Our target was an antitoxin Xre/MbcA/ParS-like toxin-binding domain-containing protein from Shewanella, possibly just one domain of it: MSTAHTNYQELKNALKCFFSVEEQMYLIPILLSWAGNAEKAMFWFNHQKIPAFGGQTAKLVCENGNQTLFMEYIHSAELGGYA

We began with this 94-residue minibinder: MSEEERRELERLVRRLERAIERGDPEEQLRAAREIIALLRRIARKQPRPSRDFVEALYKARVLEAALENPEDAEDFQLDPEELIRYLRRVLREQ

Modelled complex:
Amino acid sequence: MSTAHTNYQELKNALKCFFSVEEQMYLIPILLSWAGNAEKAMFWFNHQKIPAFGGQTAKLVCENGNQTLFMEYIHSAELGGYA
Amino acid sequence: MSEEERRELERLVRRLERAIERGDPEEQLRAAREIIALLRRIARKQPRPSRDFVEALYKARVLEAALENPEDAEDFQLDPEELIRYLRRVLREQ
């Protein structure tokens, strides 16, 4: 198993804590497509500050129980909210 | 969508179809990226895109992610022909 695939499994494990299987099926390809690979997607999830959430990271938004707002953010960003 | 955007989307769909027929993953990736970019440009002008539009964009993202990350593709619901079907539905919208 390559390091890239190991990073992918880590991304899946992080998302399982917060999202249903259906939500993961939506999120994972989008995050990989945005970031380019799993390592960069994990970095974004864990470390990229999101202005729409007052500078919180995606991880922090989810840890605070705001998964529904995060999903709405992803949907909006994908459909032209933040190109 | 504008008539120009419709023609551009149709050209890209045919490009993707040919790439799938030839088994050319690099061309599939290039076409998927252009389709994603076009759909996002169209979406910025549409406050409420249709369900078929949203599904097409999602399926294009899945294809791009799988082609860029082939080791991870086993977990994806990858169906390039279904992407084509949703794009054709989008093209038929009034």
């Amino acid at each position: 198993m390559s390091t890239a695939h190991t990073n992918y499994q880590e991304l899946k494990n992080a998302l399982k804590c917060f999202f249903s299987v259906e939500e993961q099926m939506y999120l994972i390809p989008i995050l990989l497509s945005w970031a380019g690979n799993a390592e960069k997607a994990m970095f974004w999830f864990n470390h990229q500050k999101i202005p729409a959430f007052g500078g919180q990271t995606a991880k922090l938004v989810c840890e605070n129980g705001n998964q529904t707002l995060f999903m709405e953010y992803i949907h909006s960003a994908e459909l032209g909210g933040y190109a | 969508m504008s008539e120009e955007e419709r023609r551009e989307l149709e050209r890209l769909v045919r490009r993707l179809e040919r790439a799938i027929e030839r088994g050319d993953p690099e061309e599939q990736l290039r076409a998927a990226r252009e389709i994603i970019a076009l759909l996002r440009r169209i979406a910025r002008k549409q406050p409420r895109p249709s369900r078929d539009f949203v599904e097409a964009l999602y399926k294009a993202r899945v294809l791009e992610a799988a082609l860029e990350n082939p080791e991870d593709a086993e977990d994806f619901q990858l169906d390039p022909e279904e992407l084509i079907r949703y794009l054709r539905r989008v093209l038929r919208e009034q």

The site ran from the target's N-terminal region around Y8, across a helical stretch from M25 to S33, to E78 and L79 near its C terminus. The binder faced it mainly with helix 3 and the following loop, plus part of helix 2. Every structure I describe, and every rise, fall or tie, was a computational estimate and not a measurement. Each design was compared with the best one so far, which I'll call the parent sequence.

We started with A to F at position 43, in helix 2, where the alanine lay against target L79. Predicted affinity was much lower. The phenylalanine reached target L79 and G80, but binder P49 lost L79, and hydrogen bonds to target S2 and H5 disappeared. The ring may have been too bulky to fit without disturbing the rest.

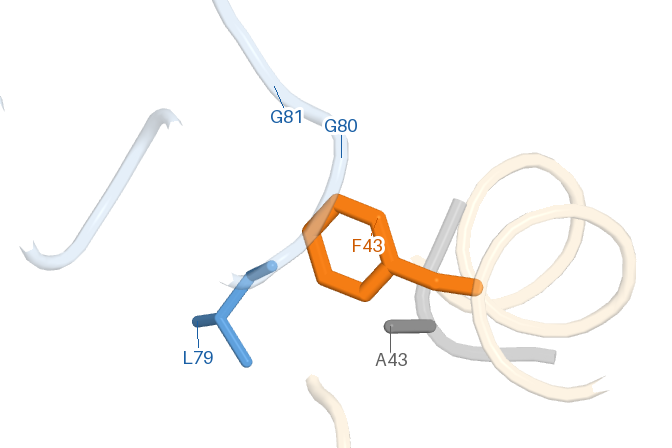
A to F at position 43 near target L79, G80 and G81, with the old side chain gray, the new one orange and target residues blue, as in all close-ups. Only one of the repeated predictions is pictured each time, with dashes for its possible hydrogen bonds; the description keeps to bonds found in a majority of the models.

Next came F to H at position 76, a loop residue resting on target Y8 and L32. This design came out behind in the prediction. The binder took a different pose, with the histidine touching target M25 and hydrogen bonding to E22. A more polar ring probably suited the original hydrophobic patch less well.

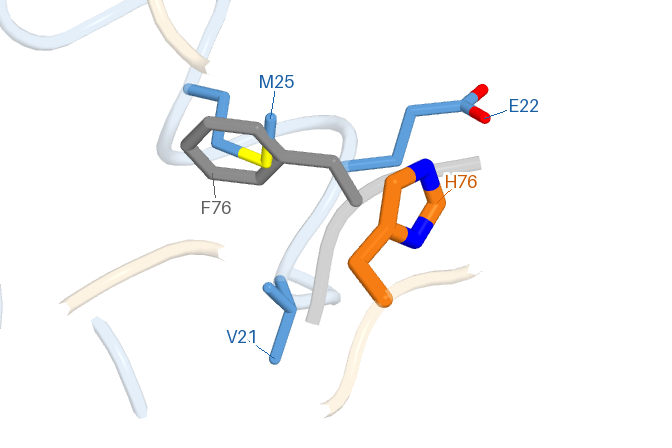
F to H at position 76 near target V21, E22 and M25, with the old binder laid onto the new pose.

In helix 3, we tried V to L at position 62, where the valine sat against target P29. The result was a large predicted loss. No reliable pose emerged, so I can only suggest that the longer side chain lacked room.

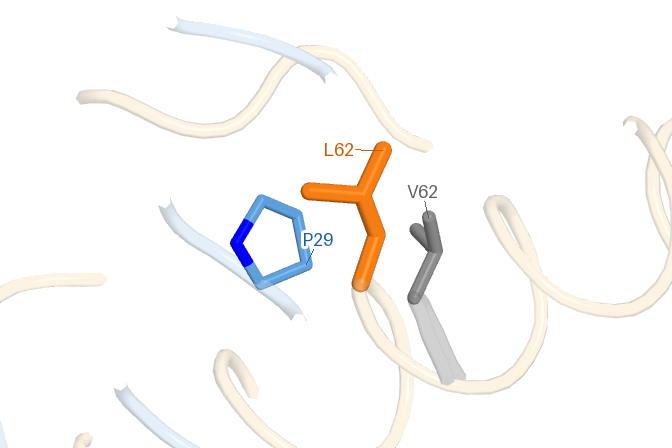
V to L at position 62 beside target P29.

Then came V to Y at position 54, a helix 3 residue that touched target L79. Predicted affinity was higher, and this became the parent sequence. The tyrosine covered both E78 and L79, and binder D72 gained a hydrogen bond to target Q9. The larger ring likely reached surface that valine could not.

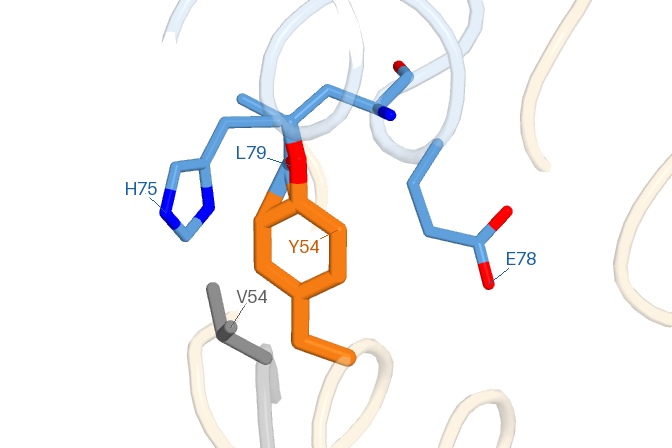
V to Y at position 54 with target H75, E78 and L79.

On that background we combined Y to F at position 58 with E to Y at position 64, both in helix 3. Y58 had touched target Y26 and I30 and hydrogen bonded to the M25 backbone, while E64 had hydrogen bonded to S33. The pair was superior by the score, and both mutations joined the parent sequence. F58 lay against Y26 and P29, and Y64 spread over L32, S33 and G36, hydrogen bonding to the G36 backbone. Broader aromatic packing plausibly helped, though this design could not divide the credit.

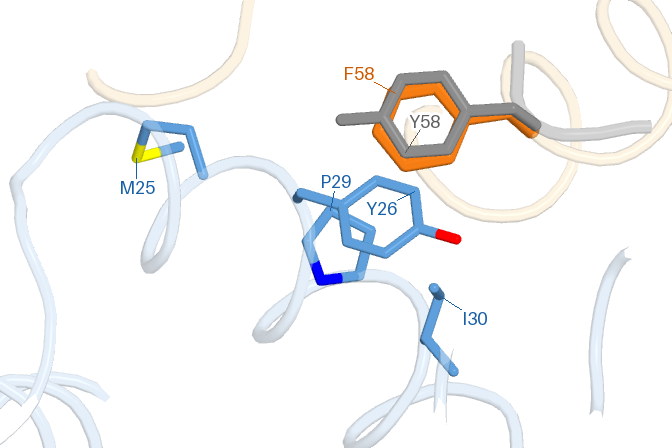
Y to F at position 58 with target M25, Y26, P29 and I30.

We returned to the valine on target P29, with V to W at position 62. This fell far behind in the prediction. Tryptophan still touched P29, but binder F58 lost that proline, A65 lost target L32, and F76 lost target I28. As with leucine, extra bulk seemed the likely problem.

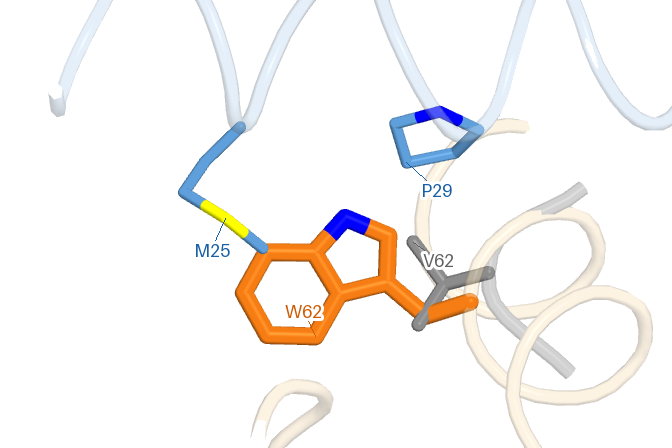
V to W at position 62 beside target M25 and P29.

The next design paired F to E at position 58 with Y to N at position 64, replacing the rings on target Y26 and P29 and on L32, S33 and G36. Predicted affinity was far lower. E58 made no lasting contact, and N64 only grazed L32 and S33. Smaller, polar side chains presumably left this largely nonpolar surface uncovered, with either or both to blame.

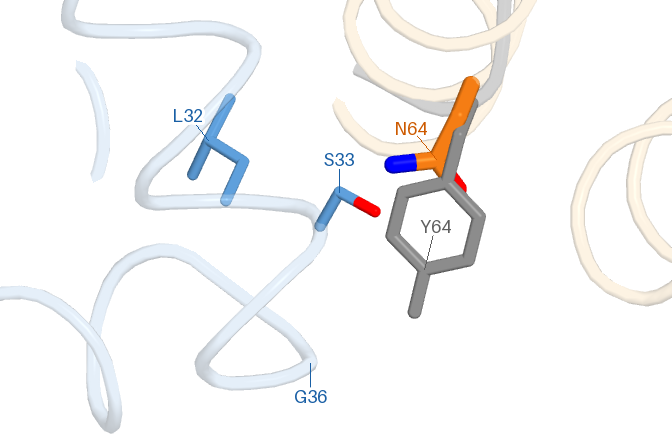
Y to N at position 64 with target L32, S33 and G36.

Then we tried R to Q at position 61. This helix 3 arginine lay along target P29 and I30, hydrogen bonded to S33 and formed a salt bridge with E78. The design was greatly inferior by the score, and its pose could not be placed with confidence. Glutamine is shorter and uncharged, so it probably could not do all those jobs together.

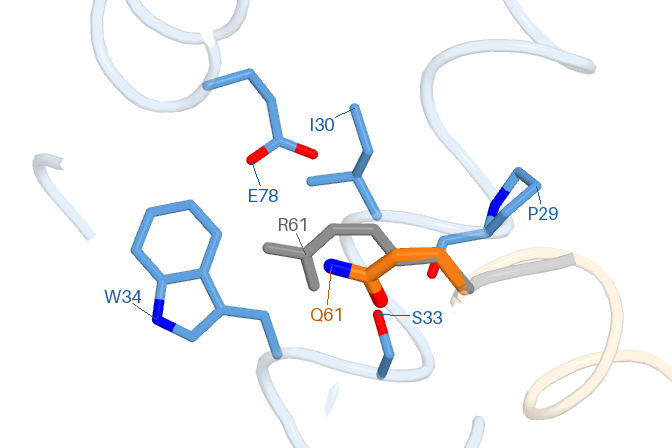
R to Q at position 61, laid onto the earlier design's pose, with target P29, I30, S33, W34 and E78.

In the loop, we made D to S at position 72, where the aspartate touched target Y8 and hydrogen bonded to T6 and Q9. That brought a predicted loss. Serine kept Y8 but neither hydrogen bond, and binder Y64 lost its bond to target G36. The carboxylate may have helped hold the loop in place.

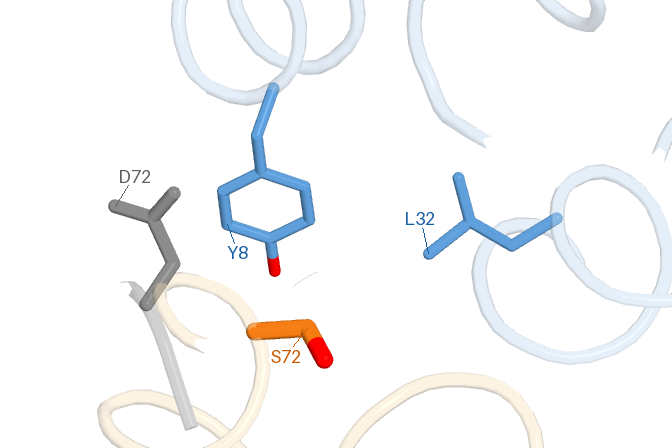
D to S at position 72 near target Y8 and L32, with the old binder laid onto the new pose.

Back in helix 2 came R to L at position 40. The arginine had formed a salt bridge with target E78 in the starting design, but now only brushed it. Predicted affinity was much lower. Leucine brushed E78 too, and binder E68 lost target N37, which hardly explained so large a drop. Positive charge near E78 may have mattered.

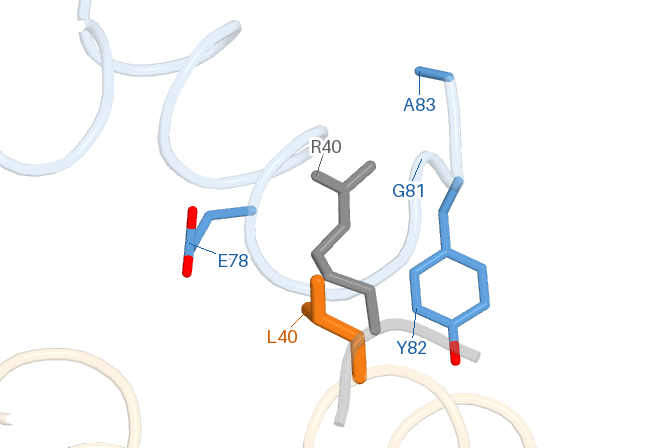
R to L at position 40 with target E78, G81, Y82 and A83.

Nearby we tried L to V at position 38, which had no consistent contact with the target. The prediction was essentially unchanged, and we kept the parent sequence. Valine made no regular contact either, as one might expect of a conservative mutation away from the interface.

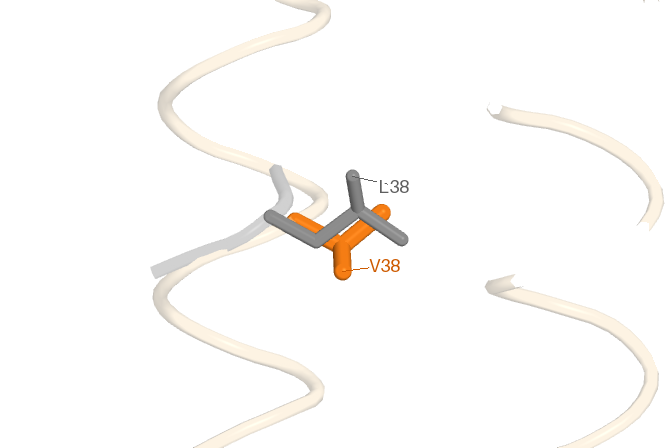
L to V at position 38, with no target residue close enough to draw.

We then combined R to L at position 61 with E to S at position 68. The arginine had spanned target P29, I30, S33 and E78, and the glutamate, also in helix 3, had touched N37. The pair came out behind in the prediction. Leucine still met P29 and E78, without the hydrogen bond or salt bridge, and serine lost N37. Retained nonpolar packing might explain why this fared less badly than glutamine, but the two mutations could not be separated.

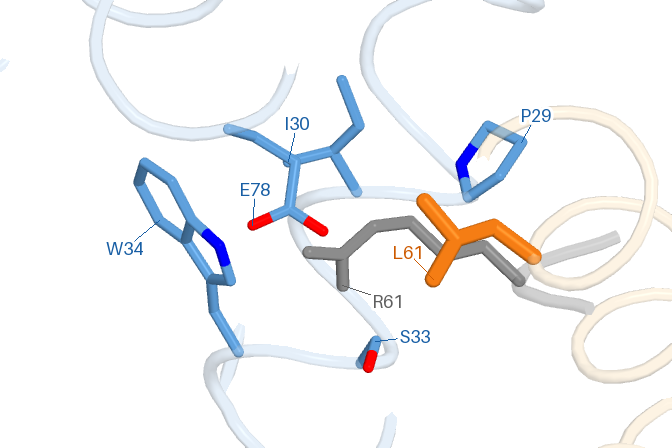
R to L at position 61 with target P29, I30, S33, W34 and E78.

Next was F to D at position 58, on its own, at the ring lying on target Y26 and P29. The predicted loss was large. Aspartate held no stable contact, and binder A65 lost target L32. Like glutamate earlier, a carboxylate seemed a poor partner for these two rings.

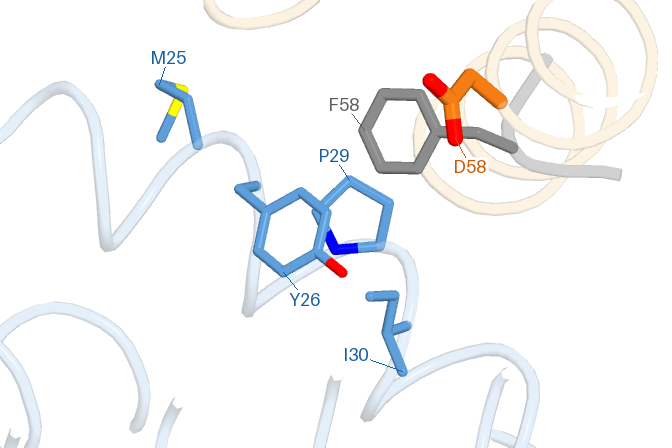
F to D at position 58 with target M25, Y26, P29 and I30.

With Y to A at position 64, we replaced the tyrosine covering target L32, S33 and G36. This was far inferior by the score. Alanine no longer engaged the target, the pose shifted, and binder A65 and E68 lost their contacts with L32 and N37. The tyrosine apparently steadied its neighbors too.

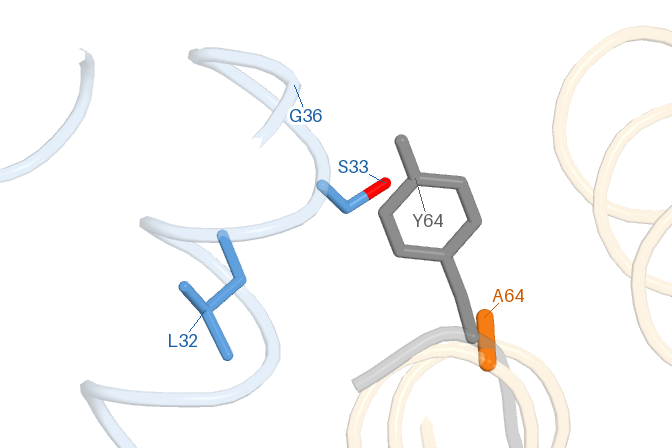
Y to A at position 64 with target L32, S33 and G36.

At the same tyrosine, with its hydrogen bond to target G36, we tried Y to N at position 64 alone. Predicted affinity was lower. Asparagine just skimmed S33, and the same neighboring contacts went, so a polar group seemingly could not replace the ring. The drop was smaller than in the earlier pair, suggesting that E58 had added to that one.

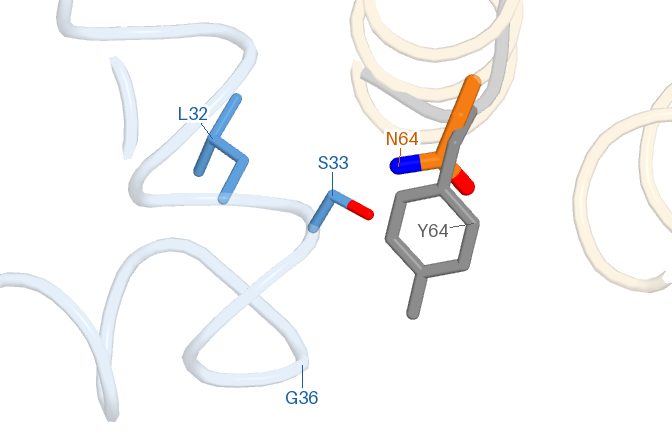
Y to N at position 64 beside target L32, S33 and G36.

Another design joined Y to W at position 54 with D to V at position 72. In the current parent sequence, Y54 rested on target L79 and hydrogen bonded to its backbone, while D72 touched Y8 and bonded to T6 and Q9. It came out far behind in the prediction. Tryptophan lay on E78 and L79, and valine on Y8, but those hydrogen bonds were gone. Losing polar anchors at both ends may have been costly, though neither mutation was isolated.

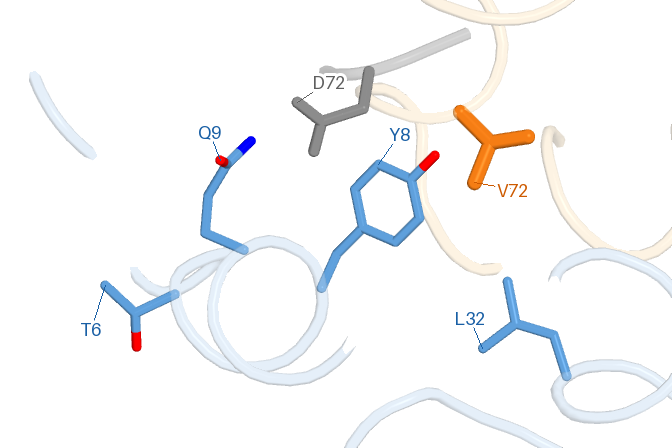
D to V at position 72 with target T6, Y8, Q9 and L32.

We also tried Y to T at position 64, again at the ring over target L32, S33 and G36. A large predicted loss followed. Threonine found no steady partner, the pose moved, and binder F58 and R61 both lost target P29. Like alanine and asparagine, it was probably too short to cover the patch.

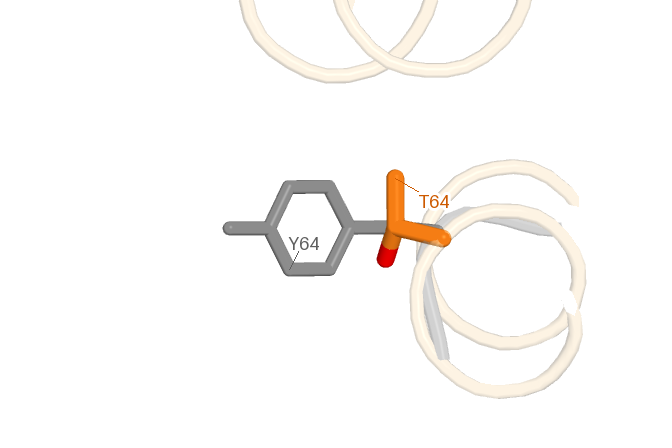
Y to T at position 64, with the old binder laid onto the new pose and no target residue close enough to draw.

Then came R to L at position 40 together with A to L at position 65. The arginine lightly touched target E78, and the alanine, in helix 3, nestled against P29 and L32. Predicted affinity was far lower, and no trustworthy pose was found. Leucine might have crowded position 65, but the mutation at 40 had already caused a large drop by itself.

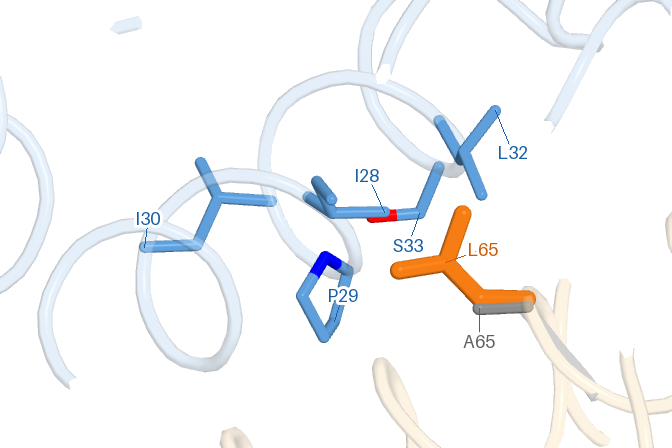
A to L at position 65, laid onto the earlier design's pose, with target I28, P29, I30, L32 and S33.

We paired Y to W at position 54 with L to R at position 57, also in helix 3. The tyrosine had held target L79, and the leucine had leaned on E78. The design was about level by the score, so the parent sequence stayed. In a different pose, W54 met target H75, while R57 touched L79, hydrogen bonded to H75 and formed a salt bridge with E78. These new interactions may have offset those given up.

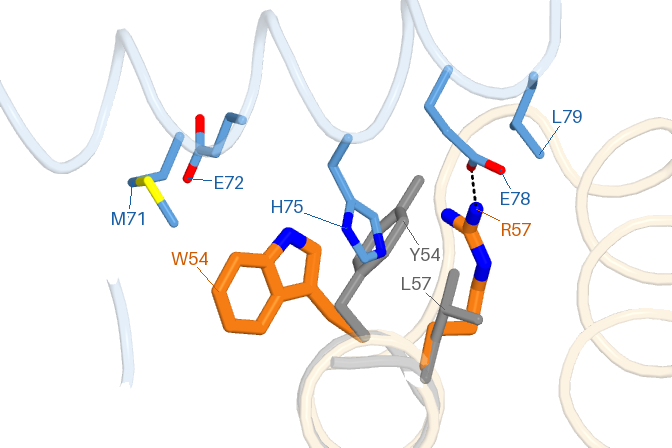
Y to W at position 54 and L to R at position 57 near target M71, E72, H75, E78 and L79, with the old binder laid onto the new pose.

The best design overall carried V to Y at position 54, Y to F at position 58 and E to Y at position 64. Its predicted affinity was far higher than that of the starting design, and its interface was modelled with confidence. Here is its sequence: MSEEERRELERLVRRLERAIERGDPEEQLRAAREIIALLRRIARKQPRPSRDFYEALFKARVLYAALENPEDAEDFQLDPEELIRYLRRVLREQ

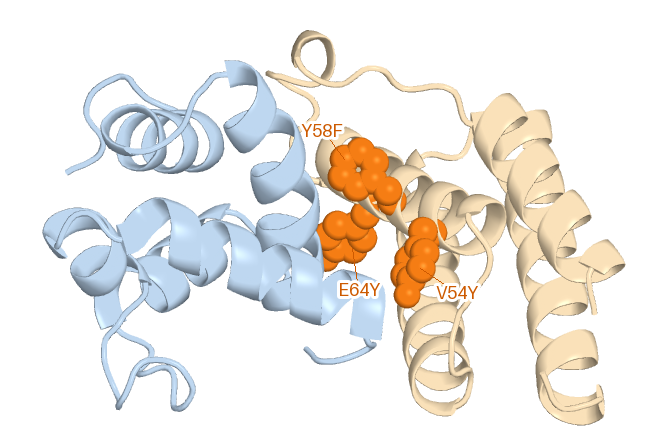
The whole final complex, with the target pale blue, the binder pale orange and the side chains that differ from the start as orange spheres.

So what did this target want? The predictions favored a binder helix presenting aromatic rings at position 54 for target L79, at 58 for Y26 and P29, and at 64 for L32, S33 and G36. Among them, they favored a long, positive arginine at 61 to reach S33 and E78, and a compact valine at 62 against P29. Alanine at 65 also fitted there, though it was never varied alone. In the loop, they preferred aspartate at 72 for hydrogen bonds to target T6 and Q9, and phenylalanine at 76 for the hydrophobic surface around Y8, M25 and I28. Binder D75, never mutated, added a salt bridge to target K12.

The predictions argued against extra bulk at 43 or 62, acidic residues at 58, short side chains at 64 and loss of the charge at 61. They also disfavored leucine in place of arginine at 40, despite how little that arginine touched.